# Fitting a minibinder to the helix and strand of OsmY

How does a small protein grip a surface covered in charges that water already solvates well? This site on the osmotically-inducible protein OsmY, from Methylorubrum rhodinum, mixes arginines, acidic residues and a tryptophan across a helix and a neighboring strand. A binder has to compensate for the water it strips from each polar group.

The target sequence, which may be one domain of the protein: MNRRHGVLGLIDLIAVTPRADAADMRHQIVAALKRNAQVEADSISVNVAGDRVTLHGKVHARHERGVAERAAWSAAGVRSVDARIEVV

The starting design, a helical minibinder of 89 residues: SSADEDADFVWDIFKRVANGDAAEATAALNELEAFRRRRPGSPALEELIEVLRRIVRLKKKGDESAVLELRDEGIDPLEAYEAAIDALQ

Here is the predicted structure of the unmutated complex.
């Protein structure tokens, strides 16, 4: 299936356009957090408003905060990330 | 450690450039360039500076989606950041 070579470009555009929304972005971020063994995903709350992400929570080491922040930035369509994560 | 402090500093710069307006992003970039002058040459740090400079330039033109536009071009500022902090170790 080579979408890049088809005359069906309009159909591809329509299919892509509906897939980018805040719920999908939040799910991508939560999934990224769960994939990372260095971070306890349940200790981080993810809020998405449009294309802006806010993280809340507490972690035990600076690298864990960095992992969470980078997970948020990795999601497609993220414009900004406000991380309110305390290192305890 | 000094490496951890440098990584935190560079991350703060990244966030201010990515999240801030043109003035805040410009100020943050200037601080990173001063930081660079205190260190031996690092190609990864130079690359990060160039990526962030592009973001600042776009923001000065009123572009509110600068980070997203670079990612659409295949330039990921987060990857540039990660390469730079790896080089600082």
């Amino acid at each position: 299936m080579n979408r890049r070579h088809g005359v069906l470009g309009l159909i591809d555009l329509i299919a892509v356009t509906p897939r980018a929304d805040a719920a999908d972005m939040r799910h991508q971020i939560v999934a990224a957090l769960k994939r990372n063994a260095q971070v306890e995903a349940d200790s981080i709350s993810v809020n998405v408003a449009g294309d802006r992400v806010t993280l809340h929570g507490k972690v035990h080491a600076r690298h864990e905060r960095g992992v969470a922040e980078r997970a948020a930035w990795s999601a497609a369509g993220v414009r900004s990330v406000d991380a309110r994560i305390e290192v305890v | 450690s000094s490496a951890d402090e440098d990584a935190d500093f560079v991350w703060d710069i990244f966030k201010r450039v990515a999240n801030g307006d043109a003035a805040e992003a410009t100020a943050a970039l200037n601080e990173l360039e001063a930081f660079r002058r205190r260190r031996p040459g690092s190609p990864a740090l130079e690359e990060l500076i160039e990526v962030l400079r592009r973001i600042v330039r776009l923001k000065k033109k009123g572009d509110e989606s600068a980070v997203l536009e670079l990612r659409d071009e295949g330039i990921d500022p987060l990857e540039a950041y990660e390469a730079a902090i790896d080089a600082l170790q």

The structures and binding effects here are a prediction model's presumably reasonable guesses, and none is measured. Each design makes one or two swaps in the binder's parent sequence, meaning the best one so far.

## The binder's helices and loop

What happens with p.Trp11Asn and p.Glu64Gln? Trp11, on the binder's first helix, hydrogen-bonds to target Glu69 and lies against it, Arg70 and Trp73. The backbone of binder loop residue Glu64 hydrogen-bonds to target Arg79.

Prediction: The pair is expected to reduce affinity, so the parent stays. No reliable bound arrangement emerges. Asparagine probably cannot replace the broad tryptophan ring, though either swap could contribute.

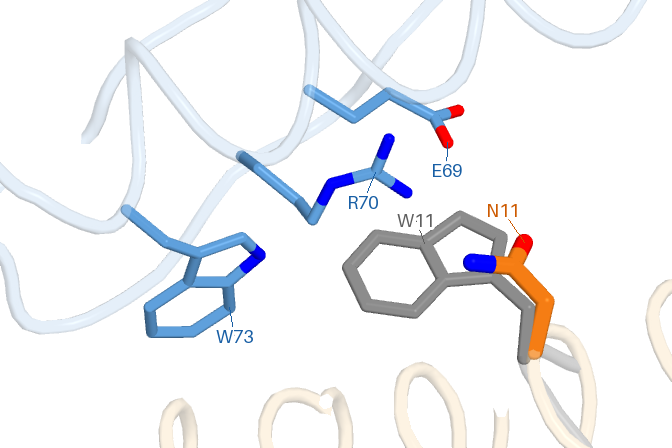
The p.Trp11Asn variant is laid onto the earlier pose, with the old side chain gray, the new one orange, and target Glu69, Arg70 and Trp73 blue. Dashes in these pictures mark polar contacts in a single prediction; some don't hold up in repeat predictions, and the text doesn't count them.

How do p.Leu68Gln and p.Leu78Tyr fare? Leu68, on the fourth helix, rests on target Gly77, Val78 and Arg79. Leu78, on the fifth, meets target Arg70 and Trp73.

Prediction: This design is predicted to bind worse and is dropped. Its placement on the target is uncertain. Both swaps put polar groups where leucines made contact, which may make burial costlier.

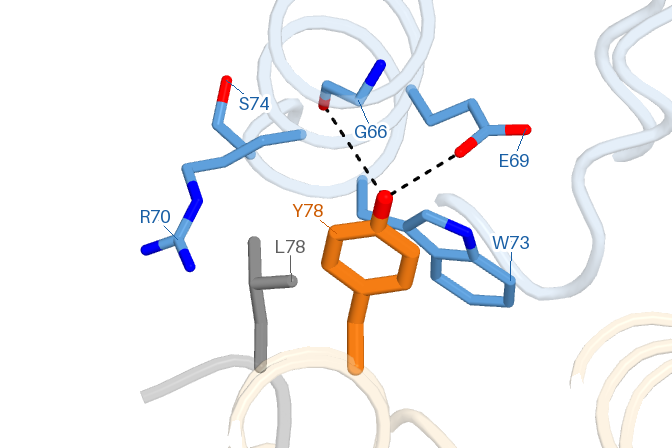
The p.Leu78Tyr swap is shown with target Glu69, Arg70 and Trp73.

What about p.Asp8Ser with p.Asn19Arg? Both sit on the first helix, where Asp8 forms a salt bridge with target Arg62 and Asn19 hydrogen-bonds to the backbone of target Val81.

Prediction: The swaps are predicted to impair binding and are not kept. The model finds no convincing complex, perhaps because two polar anchors change at once.

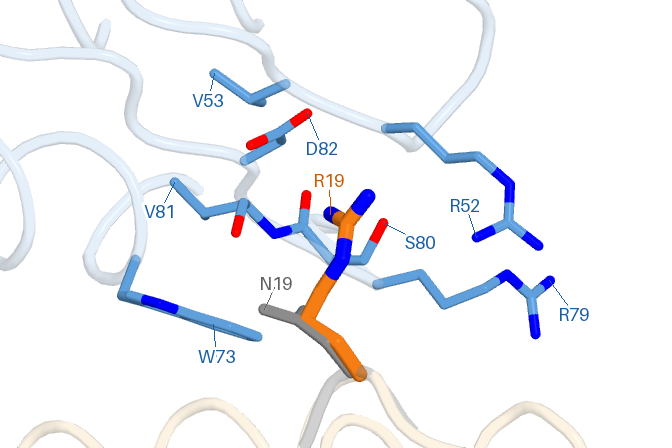
The p.Asn19Arg variant is laid onto the earlier pose near target Ser80, Val81 and Asp82.

## Around target Glu69

What do p.Leu78Phe and p.Tyr81Gln do? On the fifth helix, Leu78 contacts target Arg70 and Trp73, while Tyr81 only grazes that arginine.

Prediction: Together they are expected to enhance affinity, and this becomes the parent sequence. The binder shifts, setting Phe78 against target Glu69 and Trp73, with Gln81 just reaching that glutamate. Binder Asp8 gains a salt bridge to target Arg65, and binder Trp11 trades target Trp73 for Arg65 and Ala83. Binder Lys15 and Ala18 lose their respective holds on target Glu69 and Trp73. A flat ring may suit this helix face, but neither swap is tested alone.

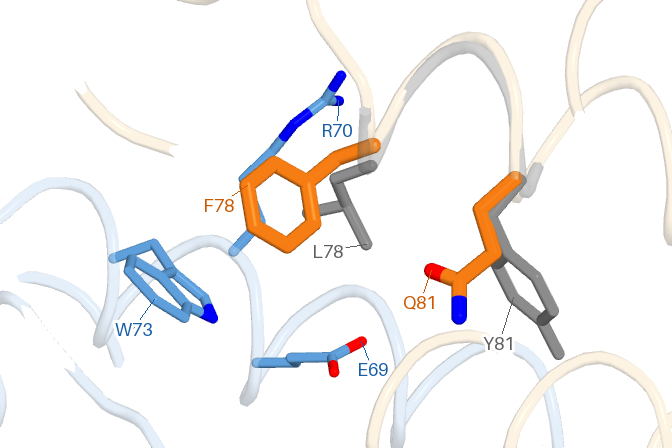
The p.Leu78Phe and p.Tyr81Gln swaps appear by target Glu69, Arg70 and Trp73, with the old binder laid onto the new pose.

What follows from p.Phe14Asn? The ring of Phe14, on the first helix, leans on target Glu69.

Prediction: Affinity is expected to stay about the same, and the parent stands. Asn14 makes no lasting target contact. Binder Gln81 gains a hydrogen bond to target Glu69, possibly compensating, while binder Glu82 loses its salt bridge to target Arg70.

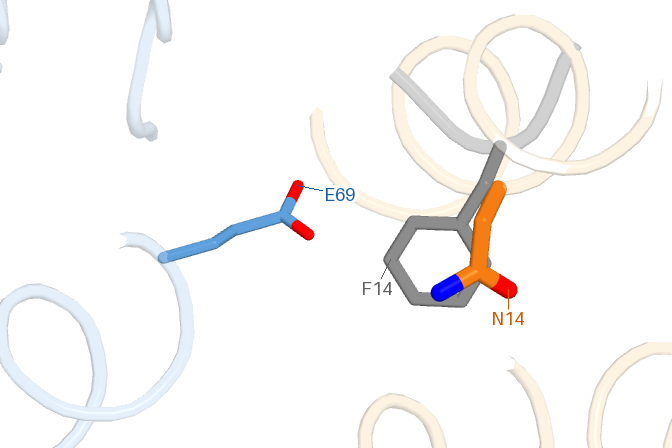
The p.Phe14Asn swap is shown beside target Glu69.

## Target Arg70, the loop and the strand

How does the binder respond to p.Lys15Glu and p.Glu79Tyr? Lys15, on the first helix, touches target Ala83 and hydrogen-bonds to its backbone. Glu79, on the fifth, forms a salt bridge with target Arg70.

Prediction: This design is predicted to destabilize the complex greatly and is discarded. It has no dependable pose. Glutamate cannot donate lysine's hydrogen bond and may be repelled by target Asp82, while tyrosine lacks the charge for a salt bridge.

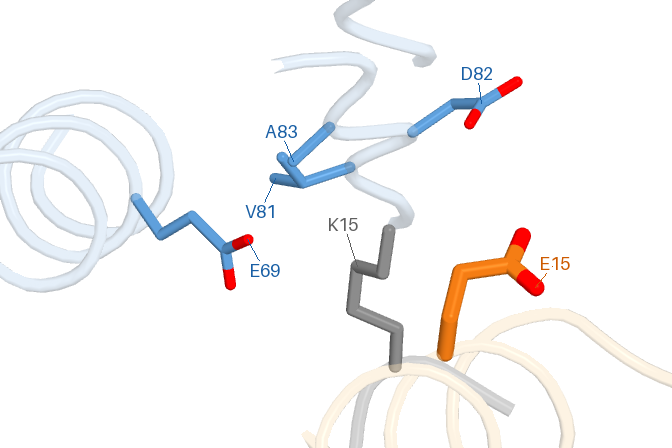
The p.Lys15Glu swap appears with target Glu69, Val81, Asp82 and Ala83.

What comes of p.Phe78Leu with p.Glu82Arg? Phe78 lies against target Glu69 and Trp73, and Glu82, one turn along, pairs with target Arg70.

Prediction: A large drop in affinity is expected, so the parent is unchanged. The binder cannot be placed with confidence. Plausibly it suffers from losing the ring, from facing one arginine with another, or from both.

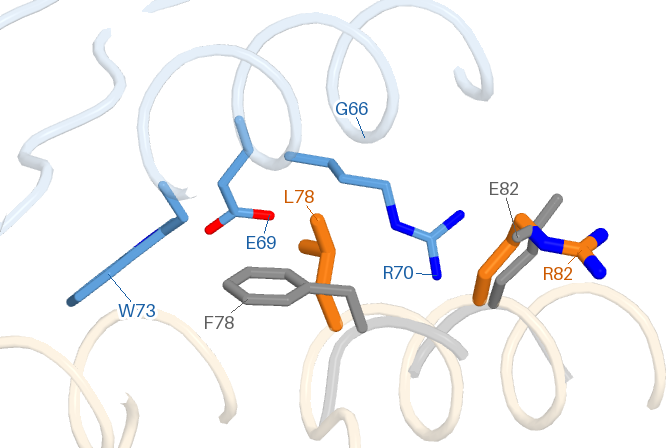
The variant with p.Phe78Leu and p.Glu82Arg is laid onto the earlier pose by target Glu69, Arg70 and Trp73.

And p.Leu68Ser with p.Glu82Asn? Leu68 covers target Val78 and Arg79, while Glu82 has its salt bridge to target Arg70.

Prediction: These swaps are predicted to diminish binding sharply and are left behind. No clear binding mode appears. Serine offers little nonpolar surface and asparagine no charge, so both contacts may weaken.

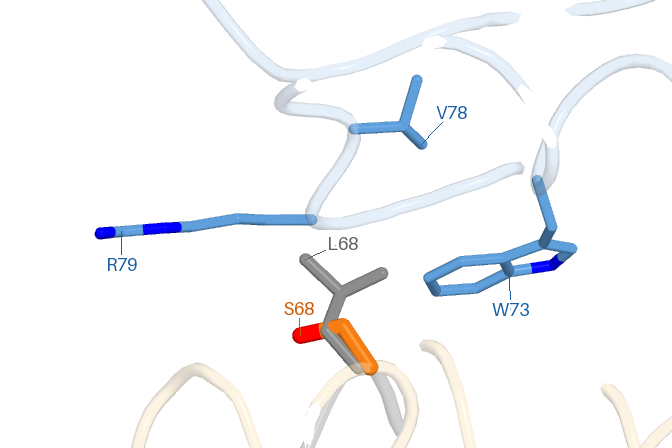
The p.Leu68Ser variant is laid onto the earlier pose near target Trp73, Val78 and Arg79.

## Along the binder's first helix

What does p.Phe14Trp change? Phe14 touches target Glu69, but its ring has no polar group.

Prediction: The swap is predicted to improve binding and joins the parent sequence. Trp14 hydrogen-bonds to target Glu69, although binder Asp8 stops leaning on target Arg62 and binder Glu82 loses its bridge to target Arg70. The benefit likely comes from combining a large ring with an NH donor.

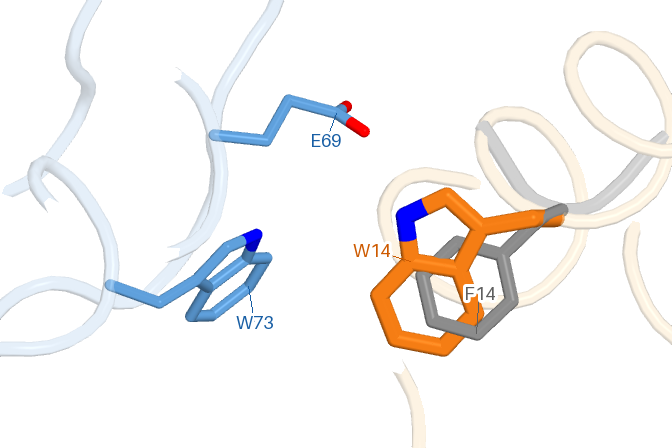
The p.Phe14Trp swap is shown with target Glu69 and Trp73.

Where do p.Asn19Gly and p.Glu82Val lead? Asn19 rests on target Ser80 and hydrogen-bonds to the backbone of target Val81. Glu82 now sits against target His63.

Prediction: The design is predicted to bind far worse and is set aside, with no trustworthy pose to inspect. Glycine has no side chain to reach the strand, and both new residues favor helices less, which may matter too.

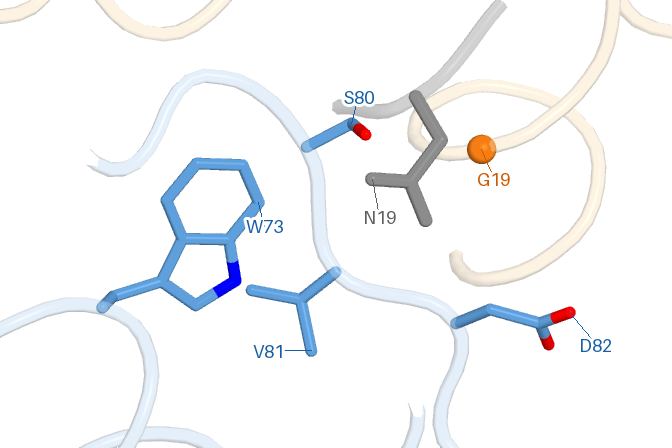
The p.Asn19Gly swap appears near target Ser80, Val81 and Asp82.

What is the effect of p.Trp11Tyr and p.Val67Leu? Trp11 contacts target Arg65, Glu69 and Ala83, hydrogen-bonding to the glutamate. Val67, on the fourth helix, touches target Trp73.

Prediction: The pair is predicted to boost binding, and both swaps carry forward. Tyr11 keeps the hydrogen bond and the contacts with target Arg65 and Glu69, and Leu67 stays on target Trp73. Binder Lys15 gains a salt bridge to target Asp82. Target Arg62 meets binder Ile85 but loses its bridges to binder Asp4 and Asp8. The slimmer ring or the longer aliphatic chain may let the surfaces settle together better.

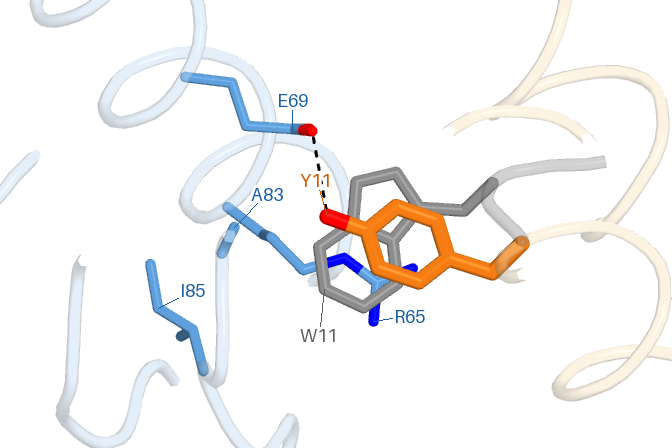
The p.Trp11Tyr swap is shown among target Arg65, Glu69 and Ala83.

## The flanking arginines

How do p.Glu64Lys and p.Leu67Phe play out? Glu64 lies along target Arg79 and forms a salt bridge with it, while Leu67 contacts target Trp73.

Prediction: They are expected to reduce affinity, and the parent remains. Phe67 still meets target Trp73, but Lys64 puts a positive charge beside target Arg79. Repulsion is a likely cause, though the bulkier ring may share responsibility.

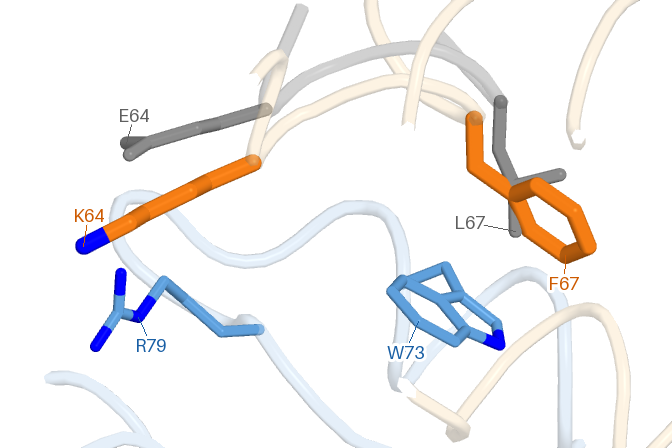
The p.Glu64Lys and p.Leu67Phe swaps appear with target Trp73 and Arg79.

What about p.Gln81Asn and p.Asp86Ser on the fifth helix? Gln81 hydrogen-bonds to target Glu69, and Asp86 forms a salt bridge with target Arg62.

Prediction: Binding is predicted to change little, so neither is adopted. Asn81 and Ser86 only brush target Glu69 and His63, respectively, and the binder's Glu64 and Asp76 lose their salt bridges. Binder Asp4 and Asp8 take over pairing with target Arg62, which may offset the losses.

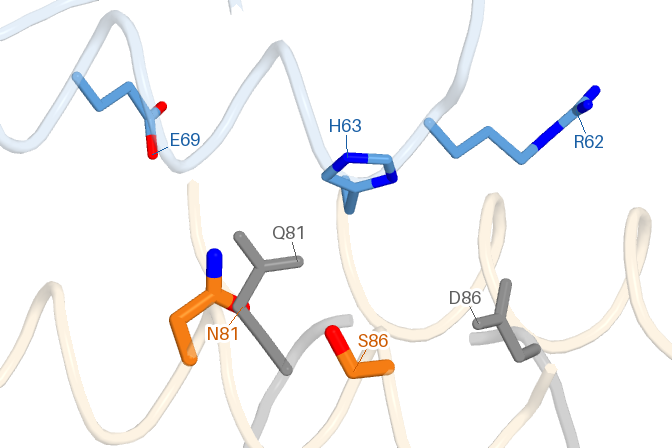
The p.Gln81Asn and p.Asp86Ser swaps are shown with target Arg62, His63 and Glu69.

## The face of the target helix

What results from p.Tyr11Trp with p.Glu82Gly? Tyr11 lies on target Arg65 and Glu69 and hydrogen-bonds to the latter. Glu82 skims target Arg62, His63, Gly66 and Arg70.

Prediction: This combination is predicted to impair binding severely and is dropped. Trp11 touches target Arg65, Gly66, Glu69 and Ala83 without the hydrogen bond, and Gly82 hardly reaches target His63. Binder Lys15 loses its bonds to the strand, though binder Asp4 and Asp8 regain target Arg62. Since tryptophan serves in earlier parents, glycine loosening the helix may explain part of the loss.

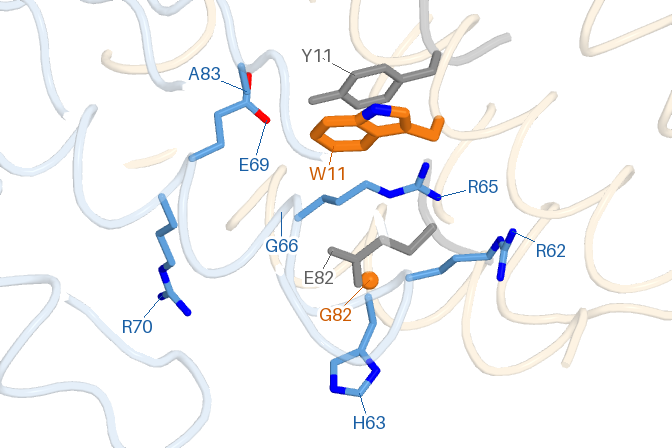
The p.Tyr11Trp and p.Glu82Gly swaps appear with target His63, Arg65, Glu69 and Ala83.

What does p.Phe78Met do alone? Phe78 sits against target Glu69, Arg70 and Trp73.

Prediction: It is expected to reduce affinity greatly, so Phe78 stays. Met78 touches the same residues. Binder Ile85 leaves target Arg62, while polar contacts form elsewhere. The contacts do not explain so large a loss, but a rigid ring may fill this space better than a flexible chain.

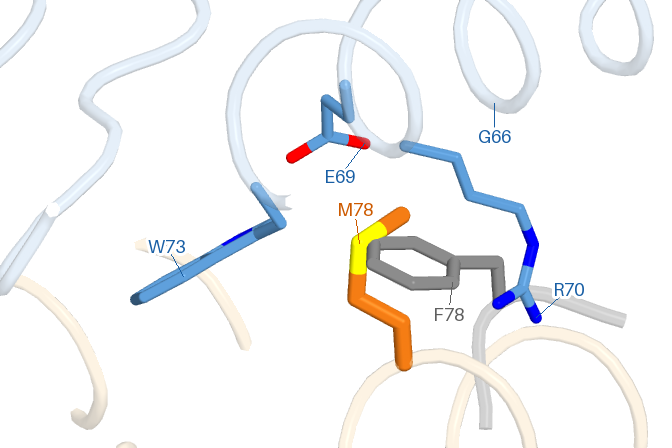
The p.Phe78Met swap is shown against target Gly66, Glu69, Arg70 and Trp73.

How does p.Tyr11Ser fare with p.Glu82Ile? Tyr11 spans target Arg65 and Glu69, donating its hydrogen bond, while Glu82 has only glancing contact with the target helix.

Prediction: Much weaker binding is predicted, and the parent is retained. The model settles on no firm arrangement. Serine is probably too short to stand in for tyrosine, and branched isoleucine may fit its site poorly.

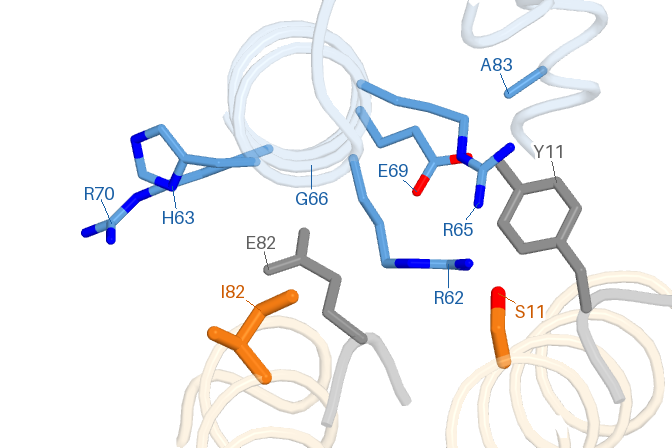
The p.Tyr11Ser and p.Glu82Ile swaps appear with target Arg62, His63, Arg65 and Glu69.

What happens with p.Ala18Leu? Ala18, on the first helix, is just within reach of target Trp73.

Prediction: The complex is predicted to be about as stable as before, and alanine stays. Leu18 rests on target Trp73, while binder Trp14 exchanges its hydrogen bond to target Glu69 for simple packing. The two changes may cancel.

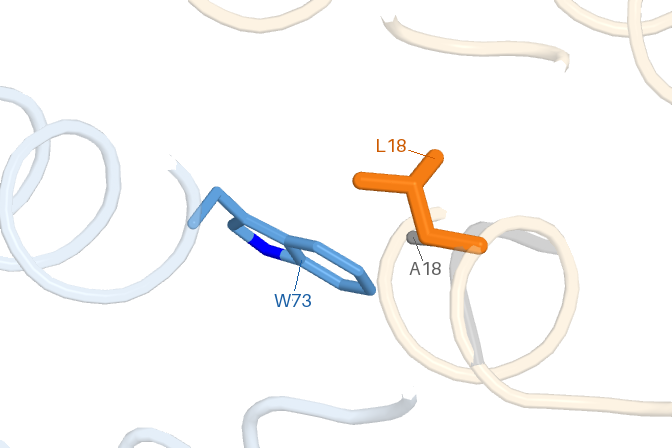
The p.Ala18Leu swap is shown beside target Trp73.

What do p.Phe78Trp and p.Glu82Ala bring? Phe78 contacts target Glu69, Arg70 and Trp73, and Glu82 lightly touches target Arg62, His63, Gly66 and Arg70.

Prediction: The swaps are predicted to stabilize the complex, and both are kept. Trp78 retains the old ring's contacts and extends over target Gly66, while Ala82 meets target Arg62. Binder Arg71 and Glu79 gain hydrogen bonds to target Ser74 and His63, respectively, and binder Asp86 settles against target Arg62. The target's glycine plausibly leaves room for a wider ring, with alanine making space while preserving the helix. Their separate contributions are unknown.

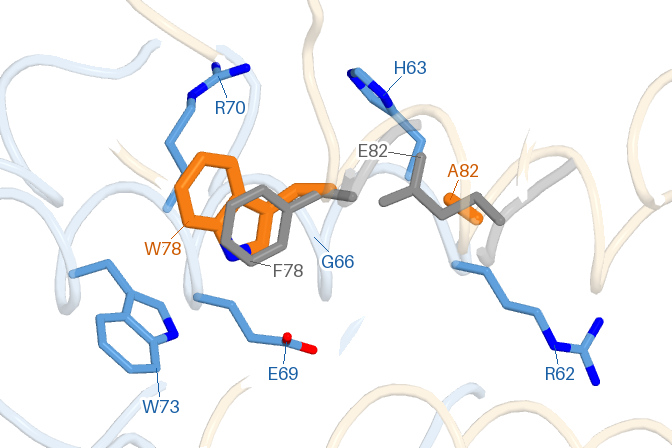
The p.Phe78Trp and p.Glu82Ala swaps appear with target Arg62, Gly66, Glu69, Arg70 and Trp73.

## The whole interface

That design is the best overall and is predicted to bind far better than the start. It carries p.Trp11Tyr, p.Phe14Trp, p.Val67Leu, p.Leu78Trp, p.Tyr81Gln and p.Glu82Ala.

Its sequence: SSADEDADFVYDIWKRVANGDAAEATAALNELEAFRRRRPGSPALEELIEVLRRIVRLKKKGDESALLELRDEGIDPWEAQAAAIDALQ

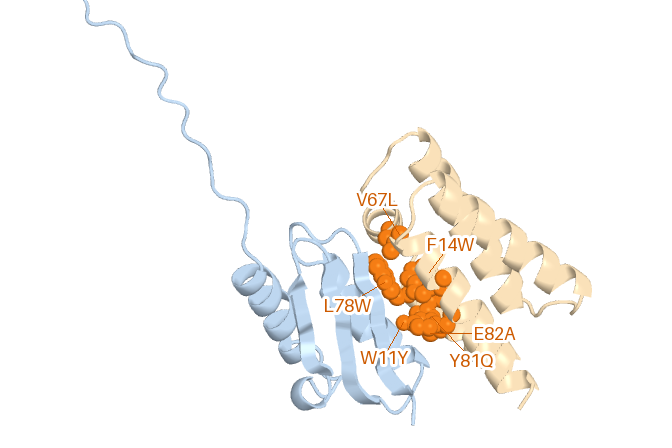
The final complex shows the target in pale blue and the binder in pale orange, with side chains that differ from the start as orange spheres.

The predictions favor aromatic side chains along the target helix. Binder position 78 suits phenylalanine or tryptophan over target Glu69, Arg70 and Trp73, while tyrosine appears there only in an unfavorable pair. Binder positions 11 and 14 suit rings that can donate a hydrogen bond to target Glu69. The evidence is cleanest at 14 and 78, where swaps are tested singly.

Around that center, the favored binder holds the target strand through Lys15 and Asn19 and sets Leu67 on target Trp73. Its acidic Glu64, Asp76 and Asp86 pair with target Arg79, Arg70 and Arg62, respectively. At binder position 82, small, helix-friendly alanine is the only replacement found in an improved design.

The predictions argue directly against methionine at binder position 78. Less certainly, because these swaps come in pairs, they favor avoiding small polar residues at 11, polar replacements for Leu68, loss of Asn19, charge reversals at 15, 64 or 82, and poor helix formers at 82.